# A nanobody against a tail assembly protein

The target is a tail assembly protein, or possibly one domain of it. The binder, a nanobody of 121 residues, meets it at a site made largely of helices and the loops beside them.

Target sequence: MTEDVIVKMEDMRTLRYCSRGVREFFERHNLDYSSFLQHGISGKELLSASGNDAMAAAAVEVAHGRKQ

Starting binder sequence: EVQLVESGGGVVQPGGSLRLSCAASGFTVSKNLMYWYRQAAGIERELIASITSYGLIGYVDSVKGRFTISRDNSENTMYLQMNSLRAEDTGLYYCAALIIDYSTGRATEYWGQGTLVTVSS

This is the structural model for those sequences.
């Protein structure tokens, strides 16, 4: 996992996370949910801001597999 | 056929330790997204730890520094080392896998039966 990926809402849907849960996660970690919906978020930023949260780690995996 | 079997649950005193195991068959643990969840009575199941195919590990805040997820590829088994256990850690602990077919975009969740952890004095 040396290259960064962009995590998108579709990755959250693959993980079966609902929109409300994702929004609450972003708010809890002071991340911009509206920007995420428009542009995605870097996997490195998501992990750093959340302190390597379990949800964030899973989302980065899905985003990484999506690009391959 | 995909199967996940948890073991290692039991009754411990606060401050104690337990190690849970999740033995997998029908797929390779190290190549898939693996999780631990827990469920206390009357509460929705909570994701507590994850380990990715690339070895990236994540935890929910309530267990950081106390729980450690790991895997042993030669035994096709995932583990959860639980230290400094508290009464609020009591619950049914599940391992789960998400197997994603990236050629079709389909994902399938597989769950174990759960192993009970009771923390009481």

Residues are numbered sequentially along each chain, without an antibody numbering scheme. In the starting design, the binder's CDR2 loop lies along the helical target stretch that includes Ala54, Ala57 and Glu61. CDR1 adds packing on target Ala58 and Glu61, while CDR3 reaches target Thr14, Leu15 and Arg16, as well as Gly65 and Arg66.

All structures and effects described here are computed, and none has been confirmed by experiment. Each variant is made from the reference, meaning the best design up to that point, and is compared with it. The starting design is the first reference.

(1) Variant S53Y gives a loss of predicted affinity. Binder Ser53, in CDR2, hydrogen-bonds to target Glu61 through both its backbone and its side chain. With tyrosine, the binder has no reliable placement on the target. The long aromatic side chain probably cannot put its hydroxyl where serine does, close enough to the backbone for both to engage one glutamate. Ser53 is retained.

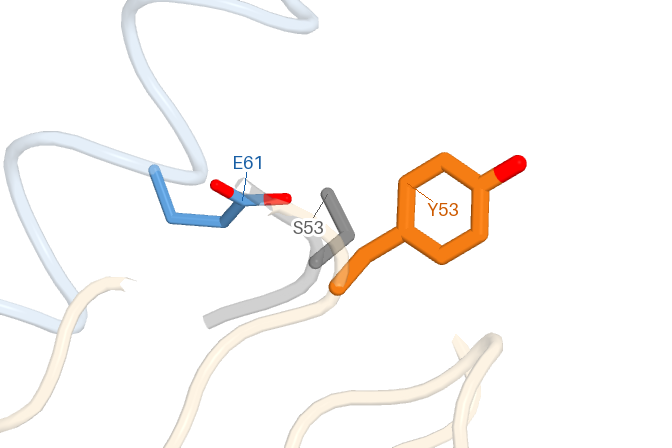
S53Y beside target Glu61, with the old side chain in gray, the new one in orange and target residues in blue. In every panel, a dashed line is a polar contact in that particular model; some don't hold up in repeat predictions, and the text doesn't count them.

(2) With L56D+Y59L, the predicted affinity stays about where it was. In CDR2, binder Leu56 packs against target Leu47, Ala57 and Val60, and binder Tyr59 forms backbone-to-backbone hydrogen bonds with target Asn52 and Ala54. Asp56 keeps only the Leu47 contact, and Leu59 merely grazes Asn52. The binder also shifts: its Tyr35 leaves target Ala58 and takes over the hold on Ala54 from binder Ser50, while its Leu33 gains target Ala57. These new contacts may offset the lost ones. Neither replacement is carried forward.

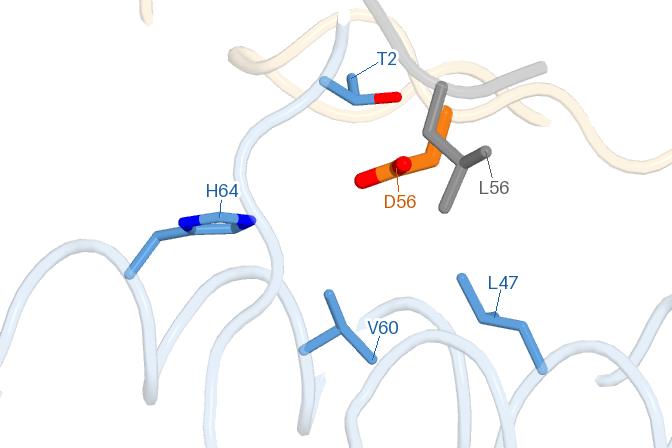
L56D near target Leu47, Val60 and His64, with the old binder laid onto the new pose.

(3) Swapping in L56N makes a weaker binder in the prediction. The packing of binder Leu56 on three nonpolar target side chains gives way to an uncertain binding mode. A polar amide plausibly suits that patch less well than leucine. Polarity cannot be the whole explanation, however, since aspartate is tolerated here in the shifted complex that also carries Y59L. Leu56 stays.

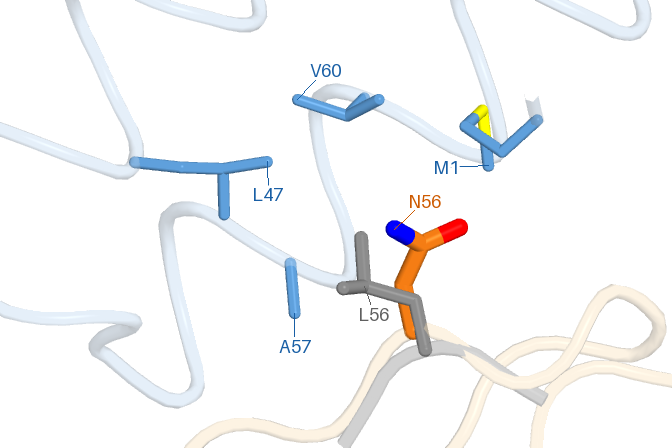
L56N among target Met1, Leu47, Ala57 and Val60, with the variant laid onto the earlier design's pose.

(4) Modelled binding with I100R+Y102P goes up sharply. In the reference CDR3, Ile100 rests on target Thr14, and Tyr102 on target Gly65 and Arg66. Arg100 instead hydrogen-bonds to the backbone of target Val62 and lies against Gly65, while Pro102 only brushes Gln68. Binder Tyr35 moves from target Ala58 to Leu15, binder Leu98 moves from Leu15 to Thr14, and binder Leu56 loses Val60. Arginine is well suited to the carbonyls exposed near the end of a helix, which may contribute, but the gain belongs to the pair. This variant becomes the reference.

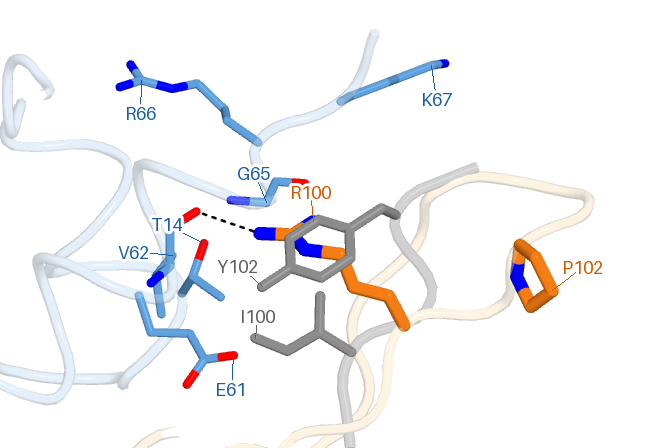
I100R+Y102P with target Thr14, Val62, Gly65 and Arg66.

(5) Carrying R100M, the binder is predicted to bind the target less readily. Met100 packs against target Glu61, Val62 and Gly65, but its side chain cannot donate the hydrogen bond that arginine gives to the Val62 backbone. Broader packing apparently does not make up for the loss of the charged donor group. Arg100 is kept.

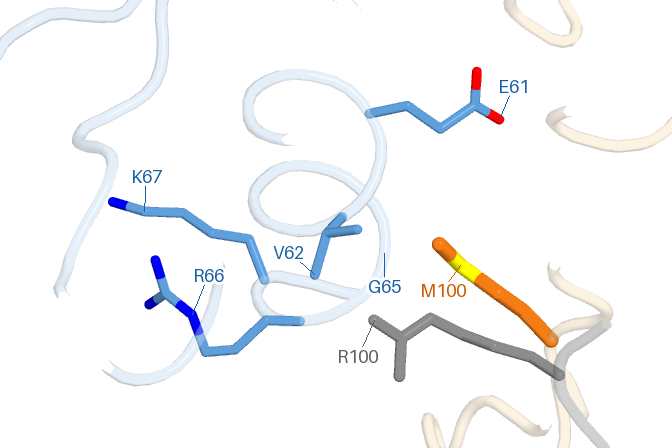
R100M beside target Glu61, Val62 and Gly65.

(6) Variant I57S+Y59R brings a large loss of predicted affinity. Binder Ile57 has only glancing contact with target Asn52 and Ala57, whereas binder Tyr59 pairs its backbone with Asn52 and Ala54. The variant has no well-defined complex. Either replacement might disturb the CDR2 segment that presents those hydrogen bonds, and their effects cannot be separated. The reference is unchanged.

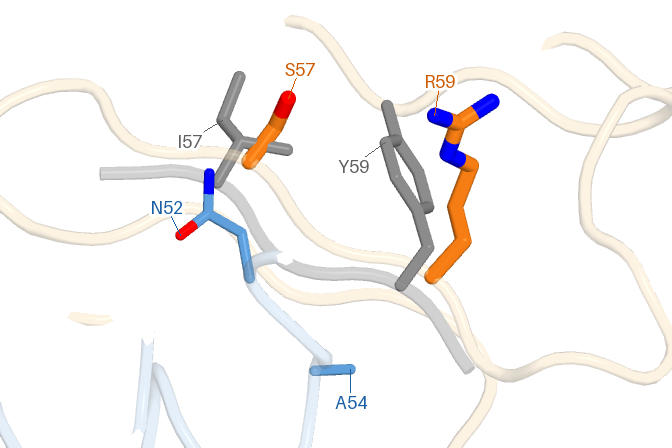
I57S+Y59R with target Asn52 and Ala54.

(7) With S50I, the computed affinity falls. Binder Ser50, in CDR2, sits against target Ala54 and hydrogen-bonds to its backbone. Ile50 touches target Met55 instead, and the binder changes position. Binder Tyr37 gains packing on target Arg16, and binder Arg100 and Ala107 bond to the backbones of His64 and Gly65, respectively. In exchange, binder Leu47, Thr52 and Leu56 lose their respective contacts with target Ala54, Glu61 and Leu47. The branched side chain seems too bulky for so close an approach, and serine remains.

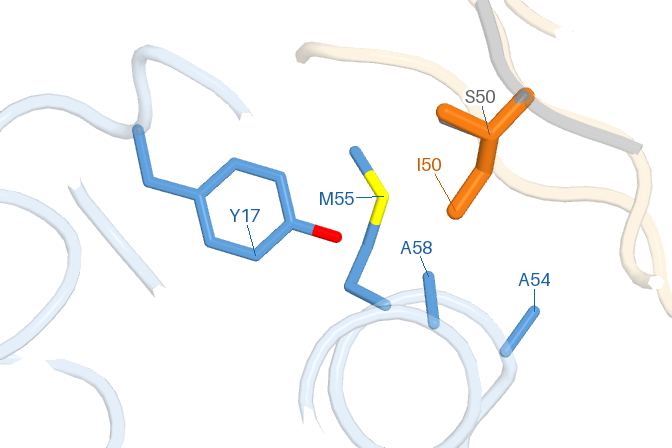
S50I near target Tyr17, Ala54, Met55 and Ala58, with the old binder laid onto the new pose.

(8) Swapping in I99R+R100I leaves a binder expected to be much weaker. Binder position 99, in CDR3, makes no persistent target contact as either residue. Ile100 gives up the hydrogen bond to target Val62 and the packing on Gly65, retaining only a faint touch on Val62, and binder Tyr35 loses target Leu15. Removal of Arg100 is a likely cause, although Arg99 could also alter the loop. Both replacements are set aside.

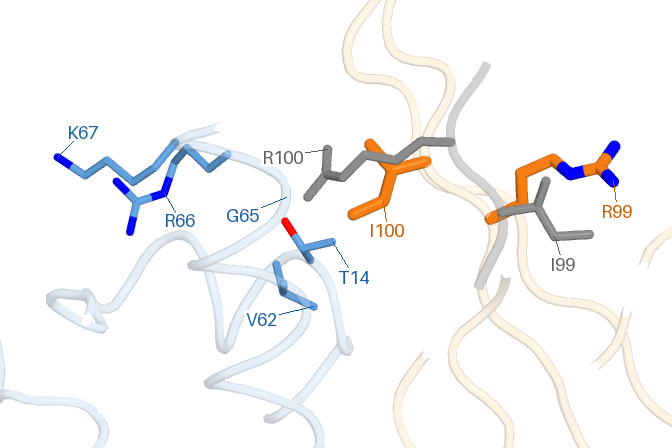
I99R+R100I with target Thr14, Val62 and Gly65.

(9) Predicted binding with S50D+T104A goes down steeply. Binder Ser50 holds target Ala54, while Thr104 in CDR3 has no lasting contact, and the variant cannot be placed with confidence. A carboxylate at position 50 would be costly to bury and could not donate a hydrogen bond as serine can. That makes S50D the more likely cause, without excluding an indirect effect of T104A. The reference stands.

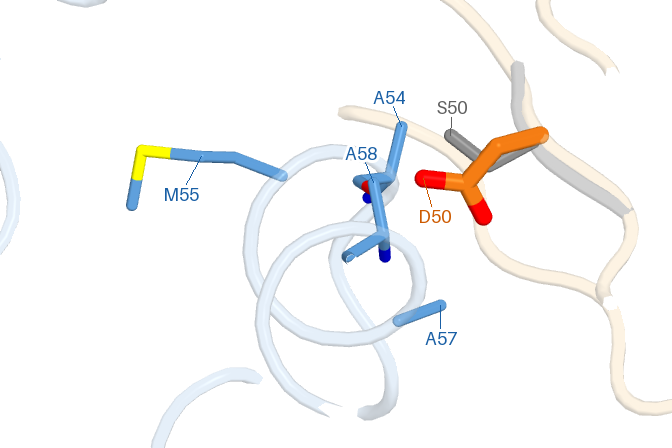
S50D near target Ala54, Met55, Ala57 and Ala58, with the variant laid onto the earlier design's pose.

(10) Bearing E109F, the binder is modelled to engage the target far less readily. In the reference, Glu109 of CDR3 forms a salt bridge with target Arg16. Phenylalanine has no charge with which to sustain that pairing, and no dependable complex emerges. The result suggests that charge complementarity matters here, and Glu109 is retained.

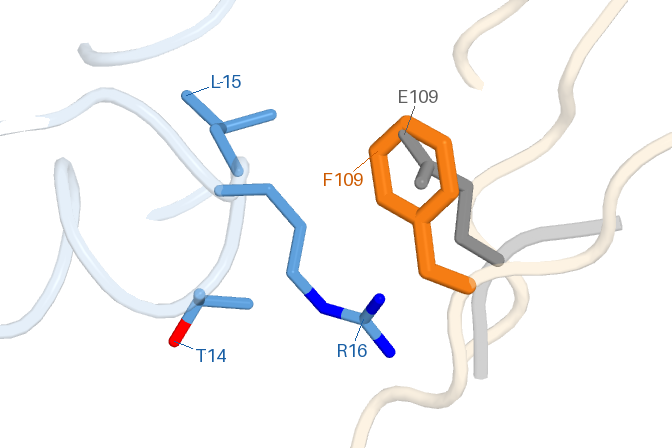
E109F beside target Thr14, Leu15 and Arg16.

(11) Variant Y59V shows a large loss of computed affinity. The hydrogen bonds from binder Tyr59 to target Asn52 and Ala54 give way to an unresolved binding mode. Because those bonds use backbone atoms that valine also has, the contacts alone do not explain the loss. The tyrosine side chain may help to position its own backbone, which would also fit the loss of these bonds in the earlier Leu59 variant. Tyr59 stays.

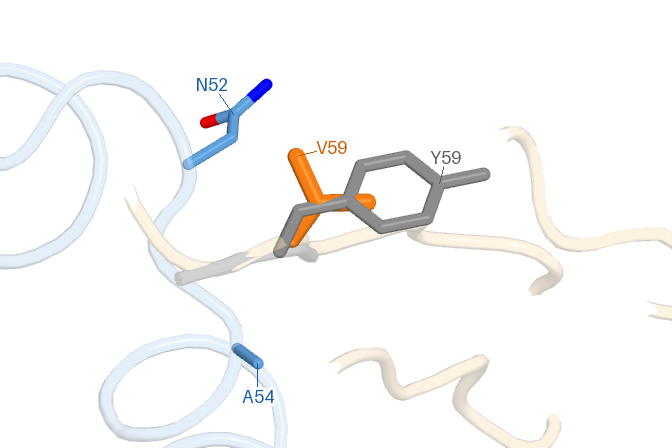
Y59V beside target Asn52 and Ala54.

(12) With L33W+S50F, the predicted affinity falls a long way. Binder Leu33, in CDR1, lies against target Ala58 and Glu61, and binder Ser50 against Ala54. With two aromatic rings in their place, the binder finds no convincing position. An alanine-rich helix face allows a partner to come very close, so crowding by one or both rings is a reasonable inference. Neither is adopted.

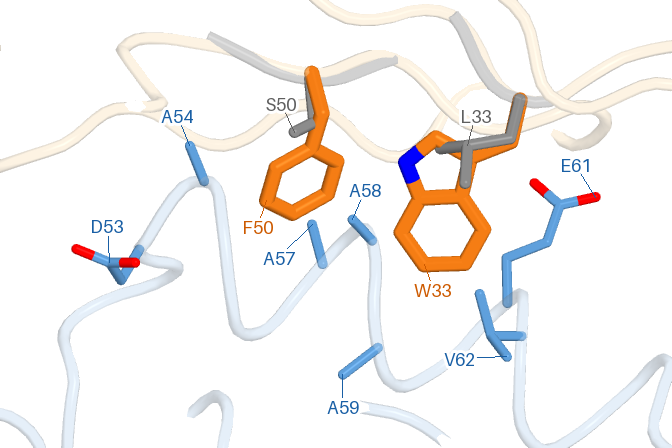
L33W+S50F near target Ala54, Ala57, Ala58 and Glu61, with the variant laid onto the earlier design's pose.

(13) Swapping in Y59R+R100F yields a far weaker binder in the prediction. The reference uses Tyr59 to hold the target backbone at Asn52 and Ala54, and Arg100 to hold it at Val62. The variant alters both anchors, and its placement is uncertain. Other single replacements at each position are unfavorable, so both may contribute here. The reference is kept.

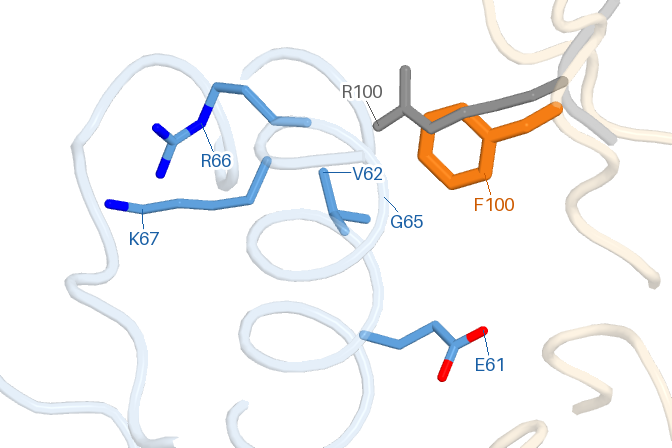
R100F beside target Glu61, Val62 and Gly65.

(14) Computed binding with A107Y goes up. Binder Ala107, in CDR3, scarcely reaches target Thr14 in the reference, whereas Tyr107 packs against both Thr14 and Val62. Binder Tyr35 loses target Leu15 and binder Leu98 loses Thr14, while the hydrogen bond from Arg100 moves from the backbone of target Val62 to that of Gly65. The ring appears to fill space between two target segments that alanine leaves open, outweighing the contacts given up. A107Y joins I100R+Y102P in the new reference.

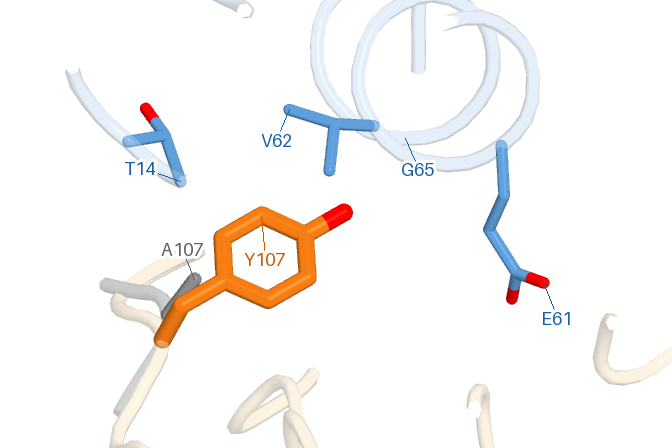
A107Y with target Thr14, Glu61, Val62 and Gly65.

(15) Carrying R100H, the binder is expected to bind less readily. Arg100 both lies against target Gly65 and hydrogen-bonds to its backbone, but His100 maintains no target contact. Histidine is shorter and mostly uncharged at neutral pH, and probably fails to span the gap. Arginine remains.

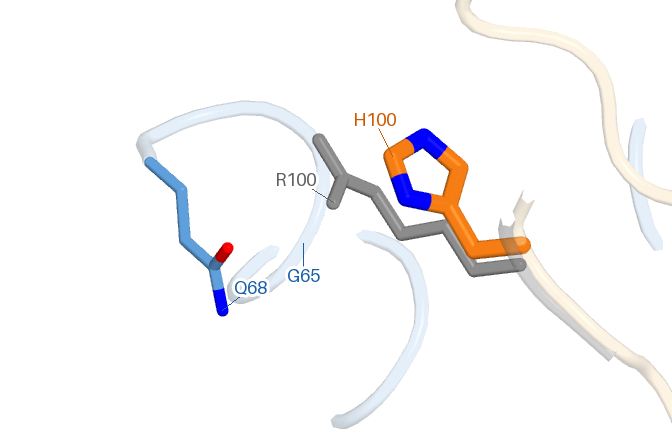
R100H near target Gly65 and Gln68.

(16) Variant G58R+R100S gives a large loss of modelled affinity. Binder Gly58, in CDR2, skims target Asn52, Asp53, Ala54 and Ala57, and binder Arg100 holds Gly65. The variant has no trustworthy bound arrangement. Arginine may crowd the narrow space at position 58, and serine is probably too short at position 100, but the share of each is unknown. Neither is carried forward.

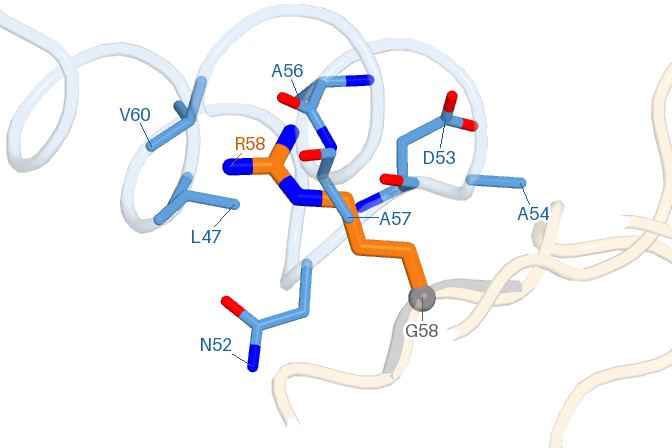
G58R near target Asn52, Asp53, Ala54 and Ala57, with the variant laid onto the earlier design's pose.

(17) With S50E, the predicted affinity falls sharply. The close, hydrogen-bonded fit of binder Ser50 against target Ala54 gives way to a poorly defined complex. Glutamate adds both length and charge where there seems to be little room for either. As with isoleucine, aspartate and phenylalanine, the result is consistent with a preference for a small, neutral hydrogen-bonding residue. Ser50 is retained.

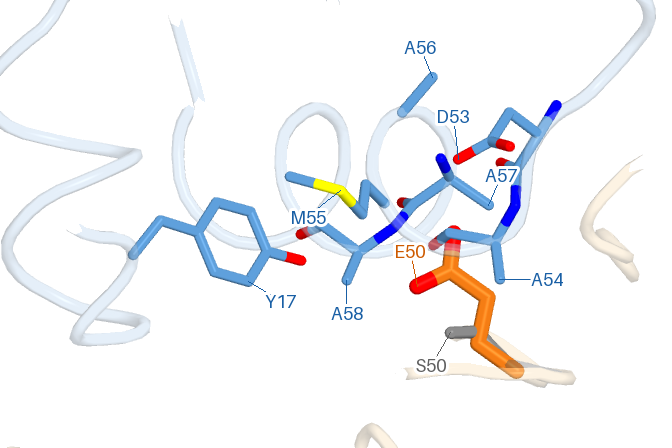
S50E near target Tyr17, Asp53, Ala54 and Met55, with the variant laid onto the earlier design's pose.

The best design overall is variant 14, which differs from the start by I100R+Y102P+A107Y. It is predicted to bind far better than the starting design, and its interface is modelled with confidence.

Final binder sequence: EVQLVESGGGVVQPGGSLRLSCAASGFTVSKNLMYWYRQAAGIERELIASITSYGLIGYVDSVKGRFTISRDNSENTMYLQMNSLRAEDTGLYYCAALIRDPSTGRYTEYWGQGTLVTVSS

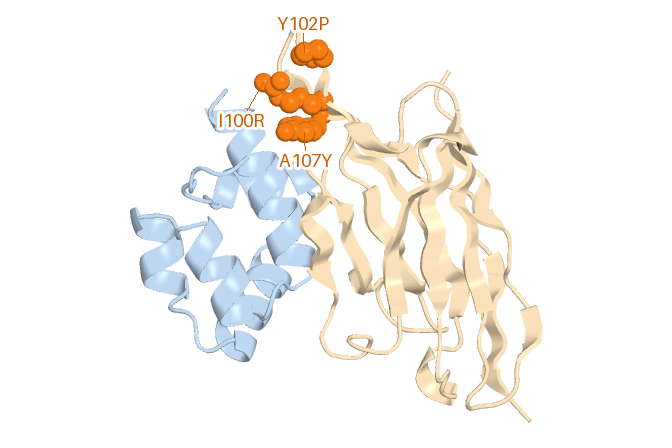
The whole final complex, with the target in pale blue, the binder in pale orange and the side chains that differ from the start as orange spheres.

Against this target, the predictions favor a CDR2 that fits closely along the helix and its adjoining loop. Serine suits binder position 50, where it bonds to the backbone of target Ala54, and position 53, where it engages Glu61. Leucine at 56 covers target Leu47 and Ala57, glycine at 58 appears to permit the close approach, and tyrosine at 59 supports backbone pairing. Binder Leu33, Leu47, Thr52, Tyr54 and Leu98 add packing, and binder Lys64 bonds to the backbone of target Ser50 and Gly51, although none of these is varied on its own.

In CDR3, the predictions favor a long, positively charged hydrogen-bond donor at position 100, an aromatic ring at 107 against target Thr14 and Val62, and an acidic residue at 109 opposite target Arg16. Proline at 102 is part of the best design, but its separate contribution is unknown. The changes to avoid, by the same predictions, are bulk or negative charge at 50, a large ring at 53, asparagine at 56, valine at 59, a shorter or uncharged side chain at 100, and replacement of Glu109 by a nonpolar ring.